Client: What surface does this nanobody cover on its target, a YezG family immunity protein from Eubacteriales?

Target: MMNDKIYQLIFDAVSDFLPEEWTDLIVYLEHGEEAYSYCFYVKTHGKYIKCFDLNIPEEKLLAAFARIEKKVSTERNKLDKCWSNMTMIIDGNGNMKTDFDYTDLSRGNYHYKKAWKKKYLV

Starting binder: QVQLVETGGGLVQAGGSLRLSCAASGNNVNFFVYGWFRQAPGKQRELVAAITLGRKTSYADSVKGRFTISRDNTKGSVYLQMNSLKPEDTAVYYCAALSINSSDDIDLYWGRGTQVTVSS

Structure prediction before any mutation:
Amino acid sequence: MMNDKIYQLIFDAVSDFLPEEWTDLIVYLEHGEEAYSYCFYVKTHGKYIKCFDLNIPEEKLLAAFARIEKKVSTERNKLDKCWSNMTMIIDGNGNMKTDFDYTDLSRGNYHYKKAWKKKYLV
Amino acid sequence: QVQLVETGGGLVQAGGSLRLSCAASGNNVNFFVYGWFRQAPGKQRELVAAITLGRKTSYADSVKGRFTISRDNTKGSVYLQMNSLKPEDTAVYYCAALSINSSDDIDLYWGRGTQVTVSS
């Protein structure tokens, strides 16, 4: 079980980048060995916008993802069985949910990400 | 696969200079945003300097004016020139890369670090 403080750290790391009006935040954290696939989507005006399309300065996004990765890797390394992907969901009512996936993504994640988008970006 | 290898660390007296190098190998390494981070014992890892694809740079306040980040895309290398070094600069320095490719995905890579020790 991941430390509950980590979810607040993840939200705090990206909250300054969110548009003034938003209803849902979906965070995708995929972990490998020294390589990571991170992104988030924010729902605003009924449409999901990925983090890269929010006009965030690239160096600030690097700093935010690095801060998340350090803490998440520390907590993940304490687990007996390591997940390959974590999804954090904050809905329009402020409720937070996390999903963990153990699918082996070491040989590629294209099809996994396509299915993920269909599942979560609704 | 992308790999980042840092070199150039070592022992230096206060007031001295060092130049760190980060050799990036793998696909699309010229299209990464790069940063240098450092972690002193008992401290959180902090961003020291970053450089974008367009060579826009940014620095932590504690190093501004003393450190310079640069990149050489023909060699796939990123550099951190550190001048006027202080004992407070003692840390393991890490190269990090953020890959923003044509897909929807953002990939973060780390090197294994190089030790910098500044003696008084």
């Amino acid at each position: 079980m991941m430390n509950d403080k980590i979810y607040q750290l993840i939200f705090d790391a990206v909250s300054d980048f969110l548009p003034e009006e938003w209803t849902d935040l979906i965070v995708y954290l995929e972990h490998g060995e020294e390589a990571y696939s991170y992104c988030f989507y924010v729902k605003t005006h009924g449409k999901y916008i990925k983090c890269f399309d929010l006009n965030i300065p690239e160096e600030k996004l690097l700093a935010a993802f690095a801060r998340i990765e350090k803490k998440v890797s520390t907590e993940r390394n304490k687990l007996d069985k390591c997940w390959s992907n974590m999804t954090m969901i904050i809905d329009g009512n402020g409720n937070m949910k996390t999903d963990f996936d153990y699918t082996d993504l070491s040989r590629g994640n294209y099809h996994y990400k396509k299915a993920w988008k269909k599942k979560y970006l609704v | 696969q992308v790999q980042l290898v840092e070199t150039g660390g070592g022992l230096v007296q206060a007031g001295g200079s060092l130049r760190l190098s980060c050799a990036a190998s793998g696909n699309n390494v010229n299209f990464f945003v790069y940063g240098w981070f450092r972690q002193a014992p008992g401290k959180q890892r902090e961003l020291v300097a970053a450089i974008t694809l367009g060579r826009k740079t940014s620095y932590a306040d504690s190093v501004k004016g003393r450190f310079t980040i640069s990149r050489d895309n023909t060699k796939g290398s990123v550099y951190l020139q550190m001048n006027s070094l202080k004992p407070e600069d003692t840390a393991v320095y890490y190269c990090a890369a953020l890959s923003i490719n044509s897909s929807d995905d953002i990939d973060l890579y780390w090197g294994r670090g190089t030790q910098v020790t500044v003696s008084s």

Consultant: It covers a helical face bearing target Leu61, Leu62 and Phe65, and a neighbouring strand, where target Tyr36 and Tyr38 form backbone hydrogen bonds with the binder's CDR3 loop. All structures and binding outcomes here are computed predictions, not measurements.

Client: Does G35D/S58N/L98Q send binding up, down or leave it flat?

Consultant: Down, as predicted. Binder Leu98 in CDR3 originally rests against target Leu61 and Leu62, while Gly35 in CDR1 and Ser58 in CDR2 graze the helix. The candidate has no reliable pose, but polar groups may suit those leucines poorly.

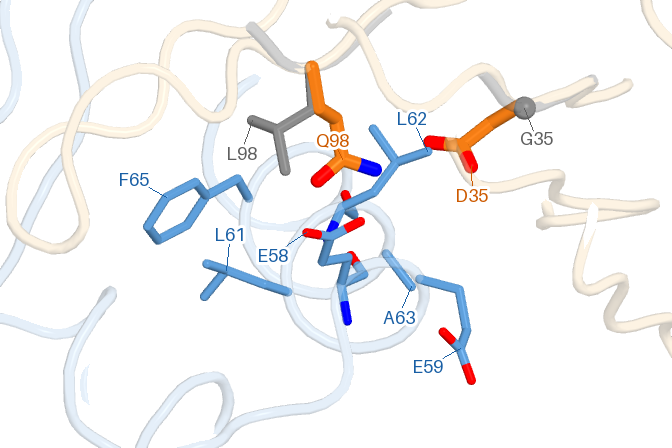
L98Q and G35D overlaid on the earlier pose near target Leu61 and Leu62, with old side chains gray, new ones orange and target residues blue. Only one of the repeated predictions is pictured each time, with dashes for its possible hydrogen bonds; the description keeps to bonds found in a majority of the models.

Client: Does L98I/I100D disrupt association?

Consultant: Yes, predicted association weakens. The original binder Ile100 lies against target Phe52 and Glu58, so aspartate could lose nonpolar contact and meet a like charge. Without a dependable pose, that remains an inference.

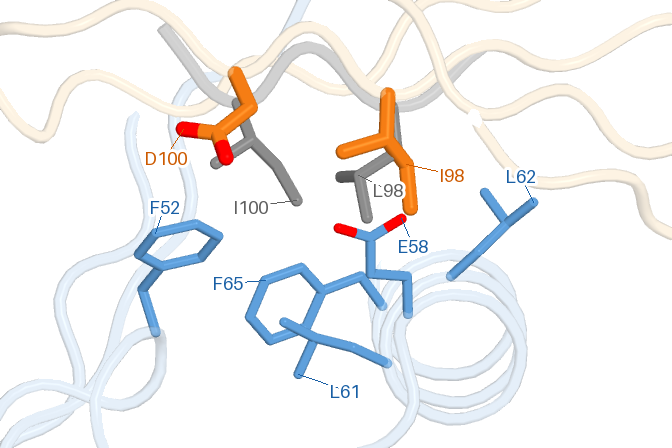
L98I/I100D on the earlier pose, near target Phe52, Glu58 and Leu61.

Client: Is Y109F a stronger binder than the best design so far?

Consultant: Yes, far stronger in the prediction, and it is carried forward. This CDR3 residue touches target Ala35 with either ring. Removing the hydroxyl may lower the cost of shedding water, but the unchanged contact doesn't explain the gain.

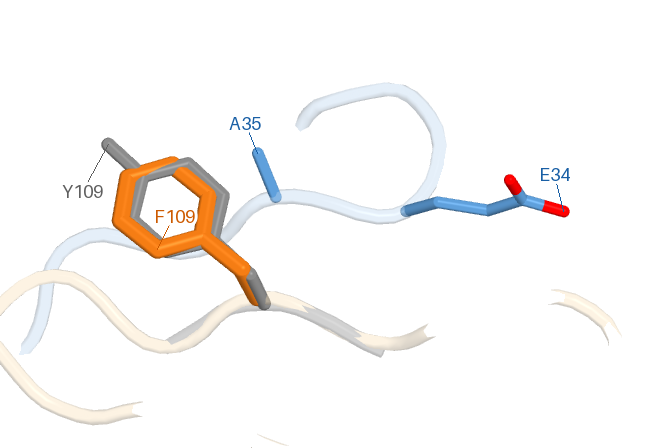
Y109F beside target Glu34 and Ala35.

Client: Suppose G35T/L108F were present. Would the binder be poorer?

Consultant: Yes, it is expected to be much poorer. Binder Leu108 pairs its backbone with target Tyr36 and nestles against Tyr36, Phe65 and Glu69. Either enlarged residue might crowd the helix, though no trustworthy pose emerges.

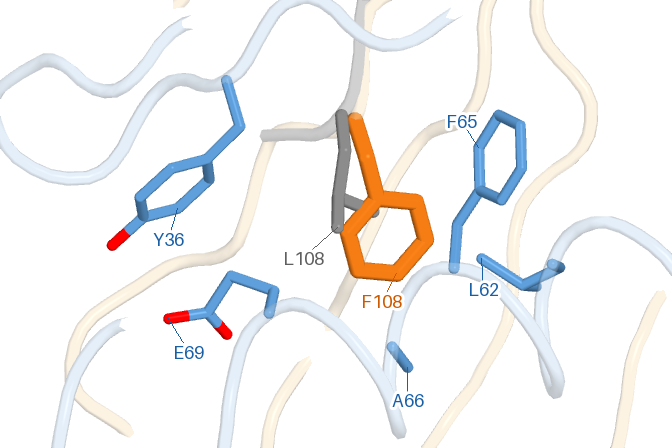
L108F on the earlier pose, among target Tyr36, Phe65 and Glu69.

Client: Is L98R/D105Y enhancing, neutral or detrimental for affinity?

Consultant: Strongly detrimental, as modelled. Tyrosine cannot keep binder Asp105's salt bridge to target Lys113, and arginine brings charge to the target's leucine patch. Either could matter, and the new contacts are uncertain.

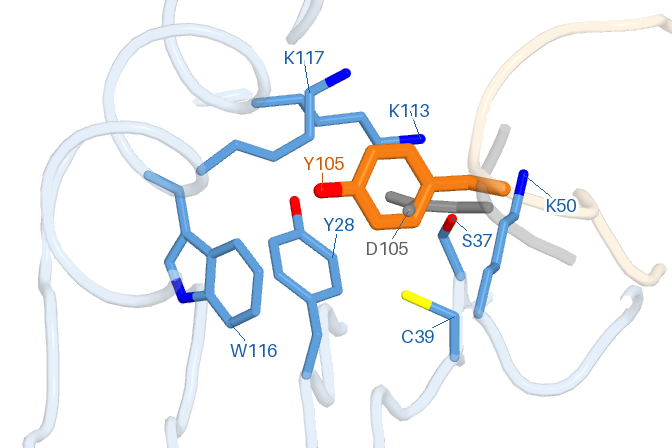
D105Y near target Tyr28, Cys39 and Lys113.

Client: Up, down or flat for L108I?

Consultant: Predicted binding goes down. The backbone bond to target Tyr36 survives, but packing shifts from Tyr36 and Glu69 to Tyr38, keeping Phe65. Binder Arg45 also loses its salt bridge to target Glu69. Branching nearer the backbone seems to fit less well.

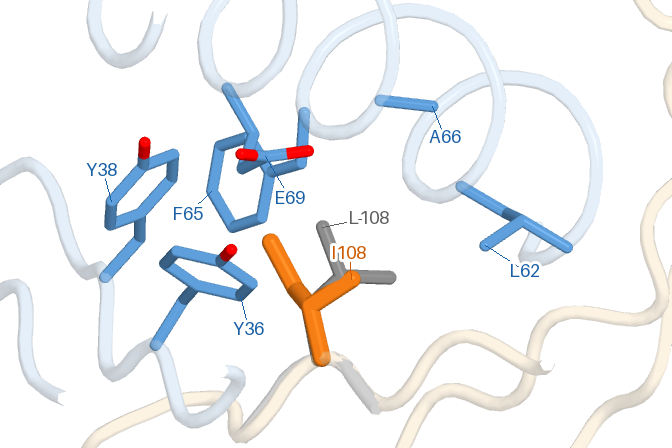
L108I among target Tyr36, Tyr38 and Phe65.

Client: Would L98M/D107W disrupt association?

Consultant: Yes, severely, by prediction. Binder Asp107 hydrogen-bonds to target Ser37, a bond that bulky tryptophan would probably lose. The candidate cannot be placed reliably, and methionine's share is unknown.

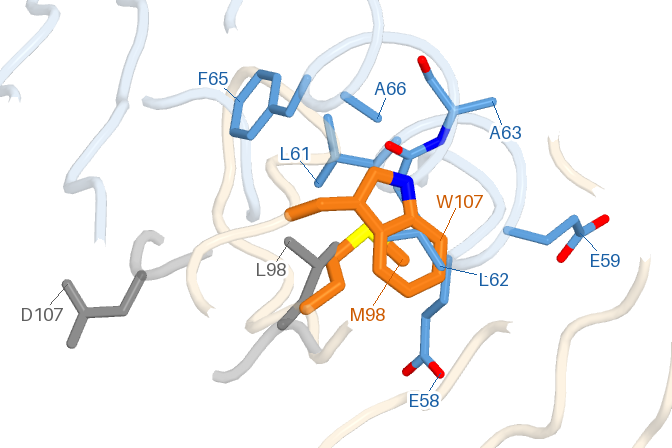
L98M/D107W on the earlier pose, with target Leu61, Leu62 and Phe65.

Client: Does L98M/I106W bind more strongly than the best design so far?

Consultant: No, it is computed to be far weaker. Binder Met98 adds contact with target Phe52 and Phe65. Binder Trp106 keeps the backbone bond to target Tyr38 but leaves Leu61 and Phe65 for a patch including Tyr28 and Cys39. Touching more residues need not mean fitting better.

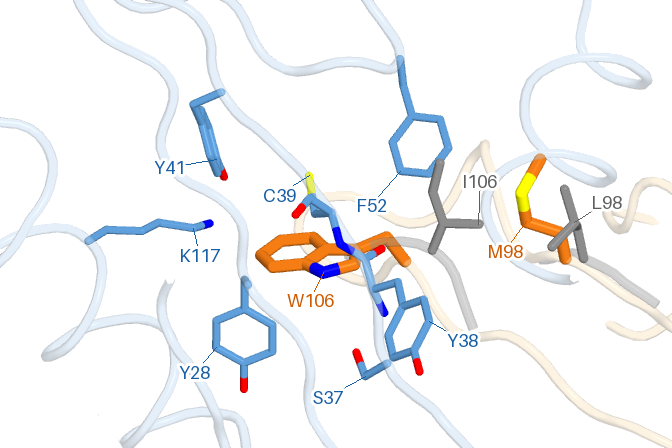
L98M/I106W with target Tyr28, Tyr38 and Phe52.

Client: With Y34V/L98I/D104Y, would it be a poorer binder?

Consultant: Yes, much poorer in the model. Binder positions 34 and 98 keep their contacts with the target's leucines. Position 104 trades a salt bridge with target Lys50 for a backbone hydrogen bond, and binder Ile106 loses target Leu61. Yet binder Asp105 gains salt bridges, so the cause is unclear.

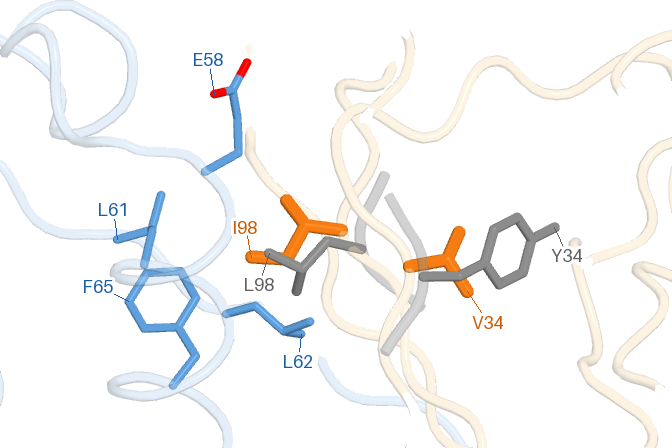
L98I and Y34V near target Leu61 and Leu62.

Client: How would you classify L98P/D104V/L108V?

Consultant: Highly detrimental to predicted affinity. Two binder leucines that pack against the helix shrink, and the charge pairing with target Lys50 disappears. Proline may also distort CDR3, although there is no credible pose to check.

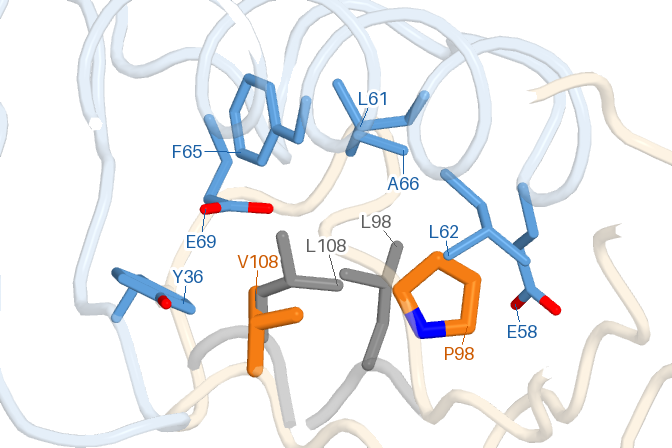
L108V and L98P on the earlier pose, near target Tyr36, Leu62 and Phe65.

Client: Which way does L98E move binding?

Consultant: Sharply down, the prediction says. No pose is dependable, but this edit isolates binder position 98. Burying a carboxylate against target Leu61 and Leu62, near Glu58, is probably costly.

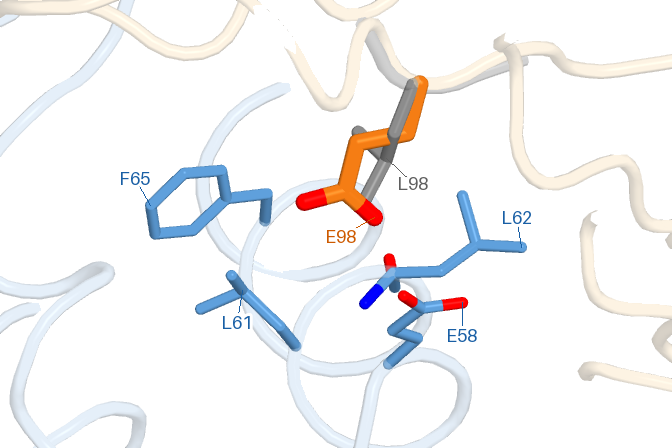
L98E on the earlier pose, beside target Glu58, Leu61 and Leu62.

Client: Does S103G/D105L disrupt association?

Consultant: No, predicted association is greatly promoted, and both edits are kept. Binder Asp105 pairs with target Lys113 but sits near the negative Glu30; leucine instead packs against target Tyr28, Ser37 and Lys113. Binder position 103 only brushes a lysine before and after. Replacing repulsion with packing plausibly helps, though glycine's flexibility may contribute.

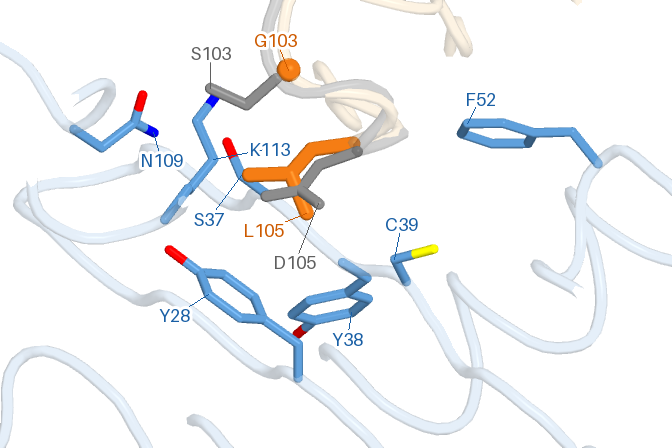
S103G/D105L near target Tyr28, Ser37 and Lys113.

Client: Is Y34R/S58M/L108D stronger than that design?

Consultant: No, far weaker, as computed. Binder Leu108 lies against target Glu69, which would likely repel aspartate. Binder Tyr34 skims target Leu62 and binder Ser58 meets target Glu59, but none of the replacements can be placed with confidence.

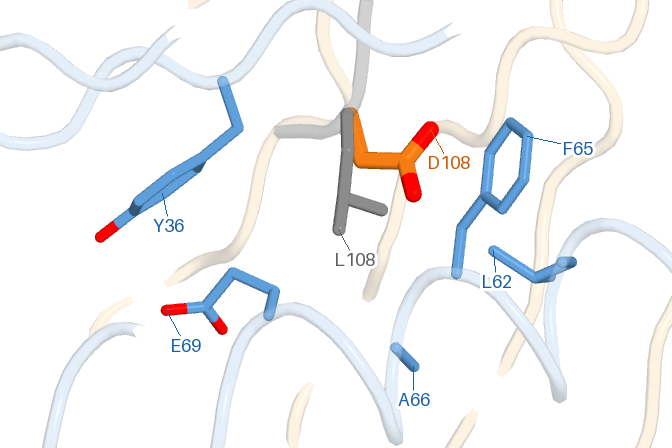
L108D on the earlier pose, near target Tyr36 and Glu69.

Client: Suppose L53K/R55G/D104G were present. Would binding suffer?

Consultant: No, it is predicted to improve, and all three edits are kept. In CDR2, position 53 still only grazes target Glu58, and 55 has no stable contact. Binder Gly104 gives up salt bridges to target Lys50 and Lys117. The contacts don't explain the gain; a more relaxed loop is one possibility.

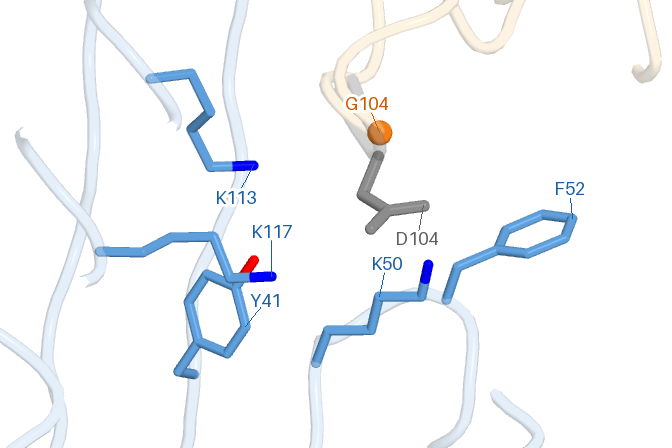
D104G near target Lys50, Phe52 and Lys117.

Client: Enhancing, neutral or detrimental: T52Y/L98W/L108Y?

Consultant: Very detrimental in the prediction. Binder Tyr52 trades packing against target Glu58 for a hydrogen bond to Glu59. Binder Trp98 bonds to target Glu58 but loses Leu61, while binder Tyr108 spreads across helix and strand. Binder Val33 and Ala50 lose helix contacts, suggesting that the large rings displace their neighbours.

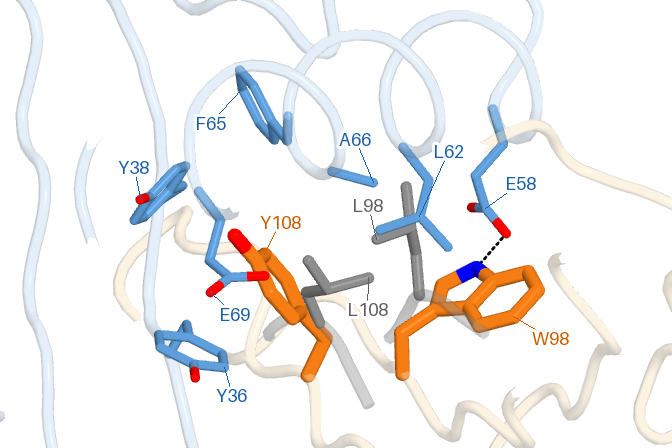
L108Y and L98W among target Tyr36, Glu58 and Phe65.

Client: Is binding up, down or flat with A96T/G103T?

Consultant: About flat, as modelled, so neither edit is adopted. Binder position 96 still scarcely reaches target Leu62. Binder Thr103 keeps the backbone hydrogen bond to target Lys113 and adds contact with Asn109 and Tyr110, without evident benefit.

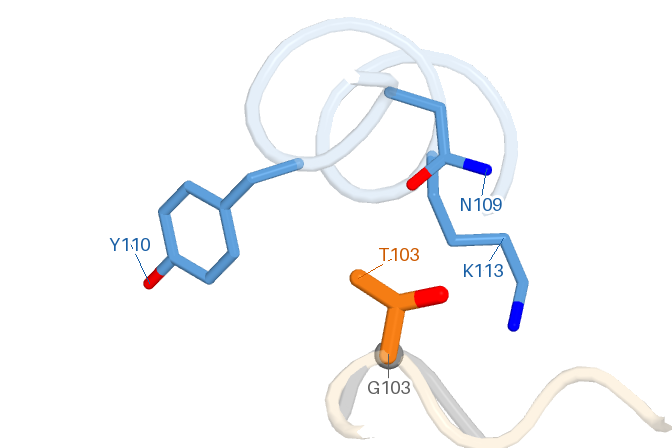
G103T beside target Asn109, Tyr110 and Lys113.

Client: Does V33I/L98F/L105N disrupt association?

Consultant: Yes, a large loss is predicted. Binder Ile33 in CDR1 loses target Leu62, while binder Phe98 retains both target leucines. Binder Asn105 adds hydrogen bonds to target Ser37 and Lys113, which may not repay burying a polar amide. No single edit can be blamed.

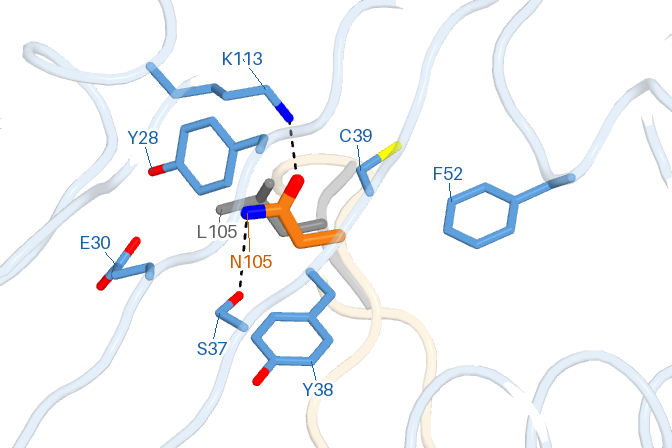
L105N near target Tyr28, Ser37 and Lys113.

Client: Which design is best overall?

Consultant: The one carrying L53K/R55G/S103G/D104G/D105L/Y109F. It has a confidently modelled interface and is predicted to bind far better than the start.

Final binder: QVQLVETGGGLVQAGGSLRLSCAASGNNVNFFVYGWFRQAPGKQRELVAAITKGGKTSYADSVKGRFTISRDNTKGSVYLQMNSLKPEDTAVYYCAALSINSGGLIDLFWGRGTQVTVSS

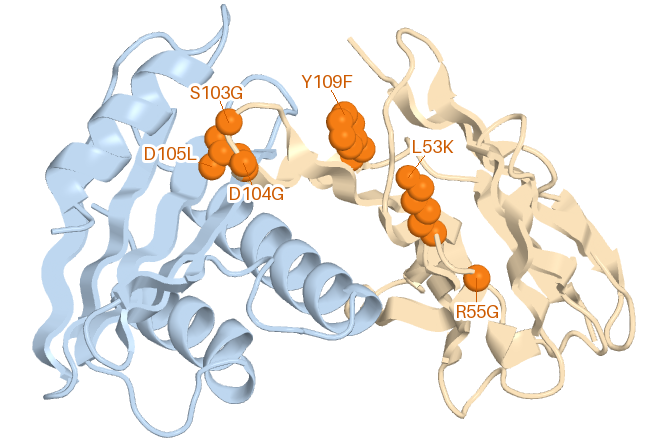
The final complex, with the target pale blue, the binder pale orange and side chains that differ from the start as orange spheres.

Client: What does this target want from a binder?

Consultant: The predictions favor medium-sized nonpolar side chains in CDR3. Binder Leu98 covers target Leu61 and Leu62, and binder Ile100 meets target Phe52. Binder Ile106 and Leu108 pair their backbones with the target strand, while Asp107 between them hydrogen-bonds to target Ser37. Binder Val33, Phe37 and Trp110 add packing along the helix.

They also favor phenylalanine over tyrosine at binder position 109. Leucine at 105 and glycines at 103 and 104 are favored even at the expense of salt bridges, though that evidence comes from combined edits, and threonine appears tolerated at 103.

They argue against charge, extra bulk or altered branching at binder positions 98 and 108. Every candidate replacing either leucine fares worse, although only L98E and L108I isolate the effect. Fit appears to matter more here than extra contacts.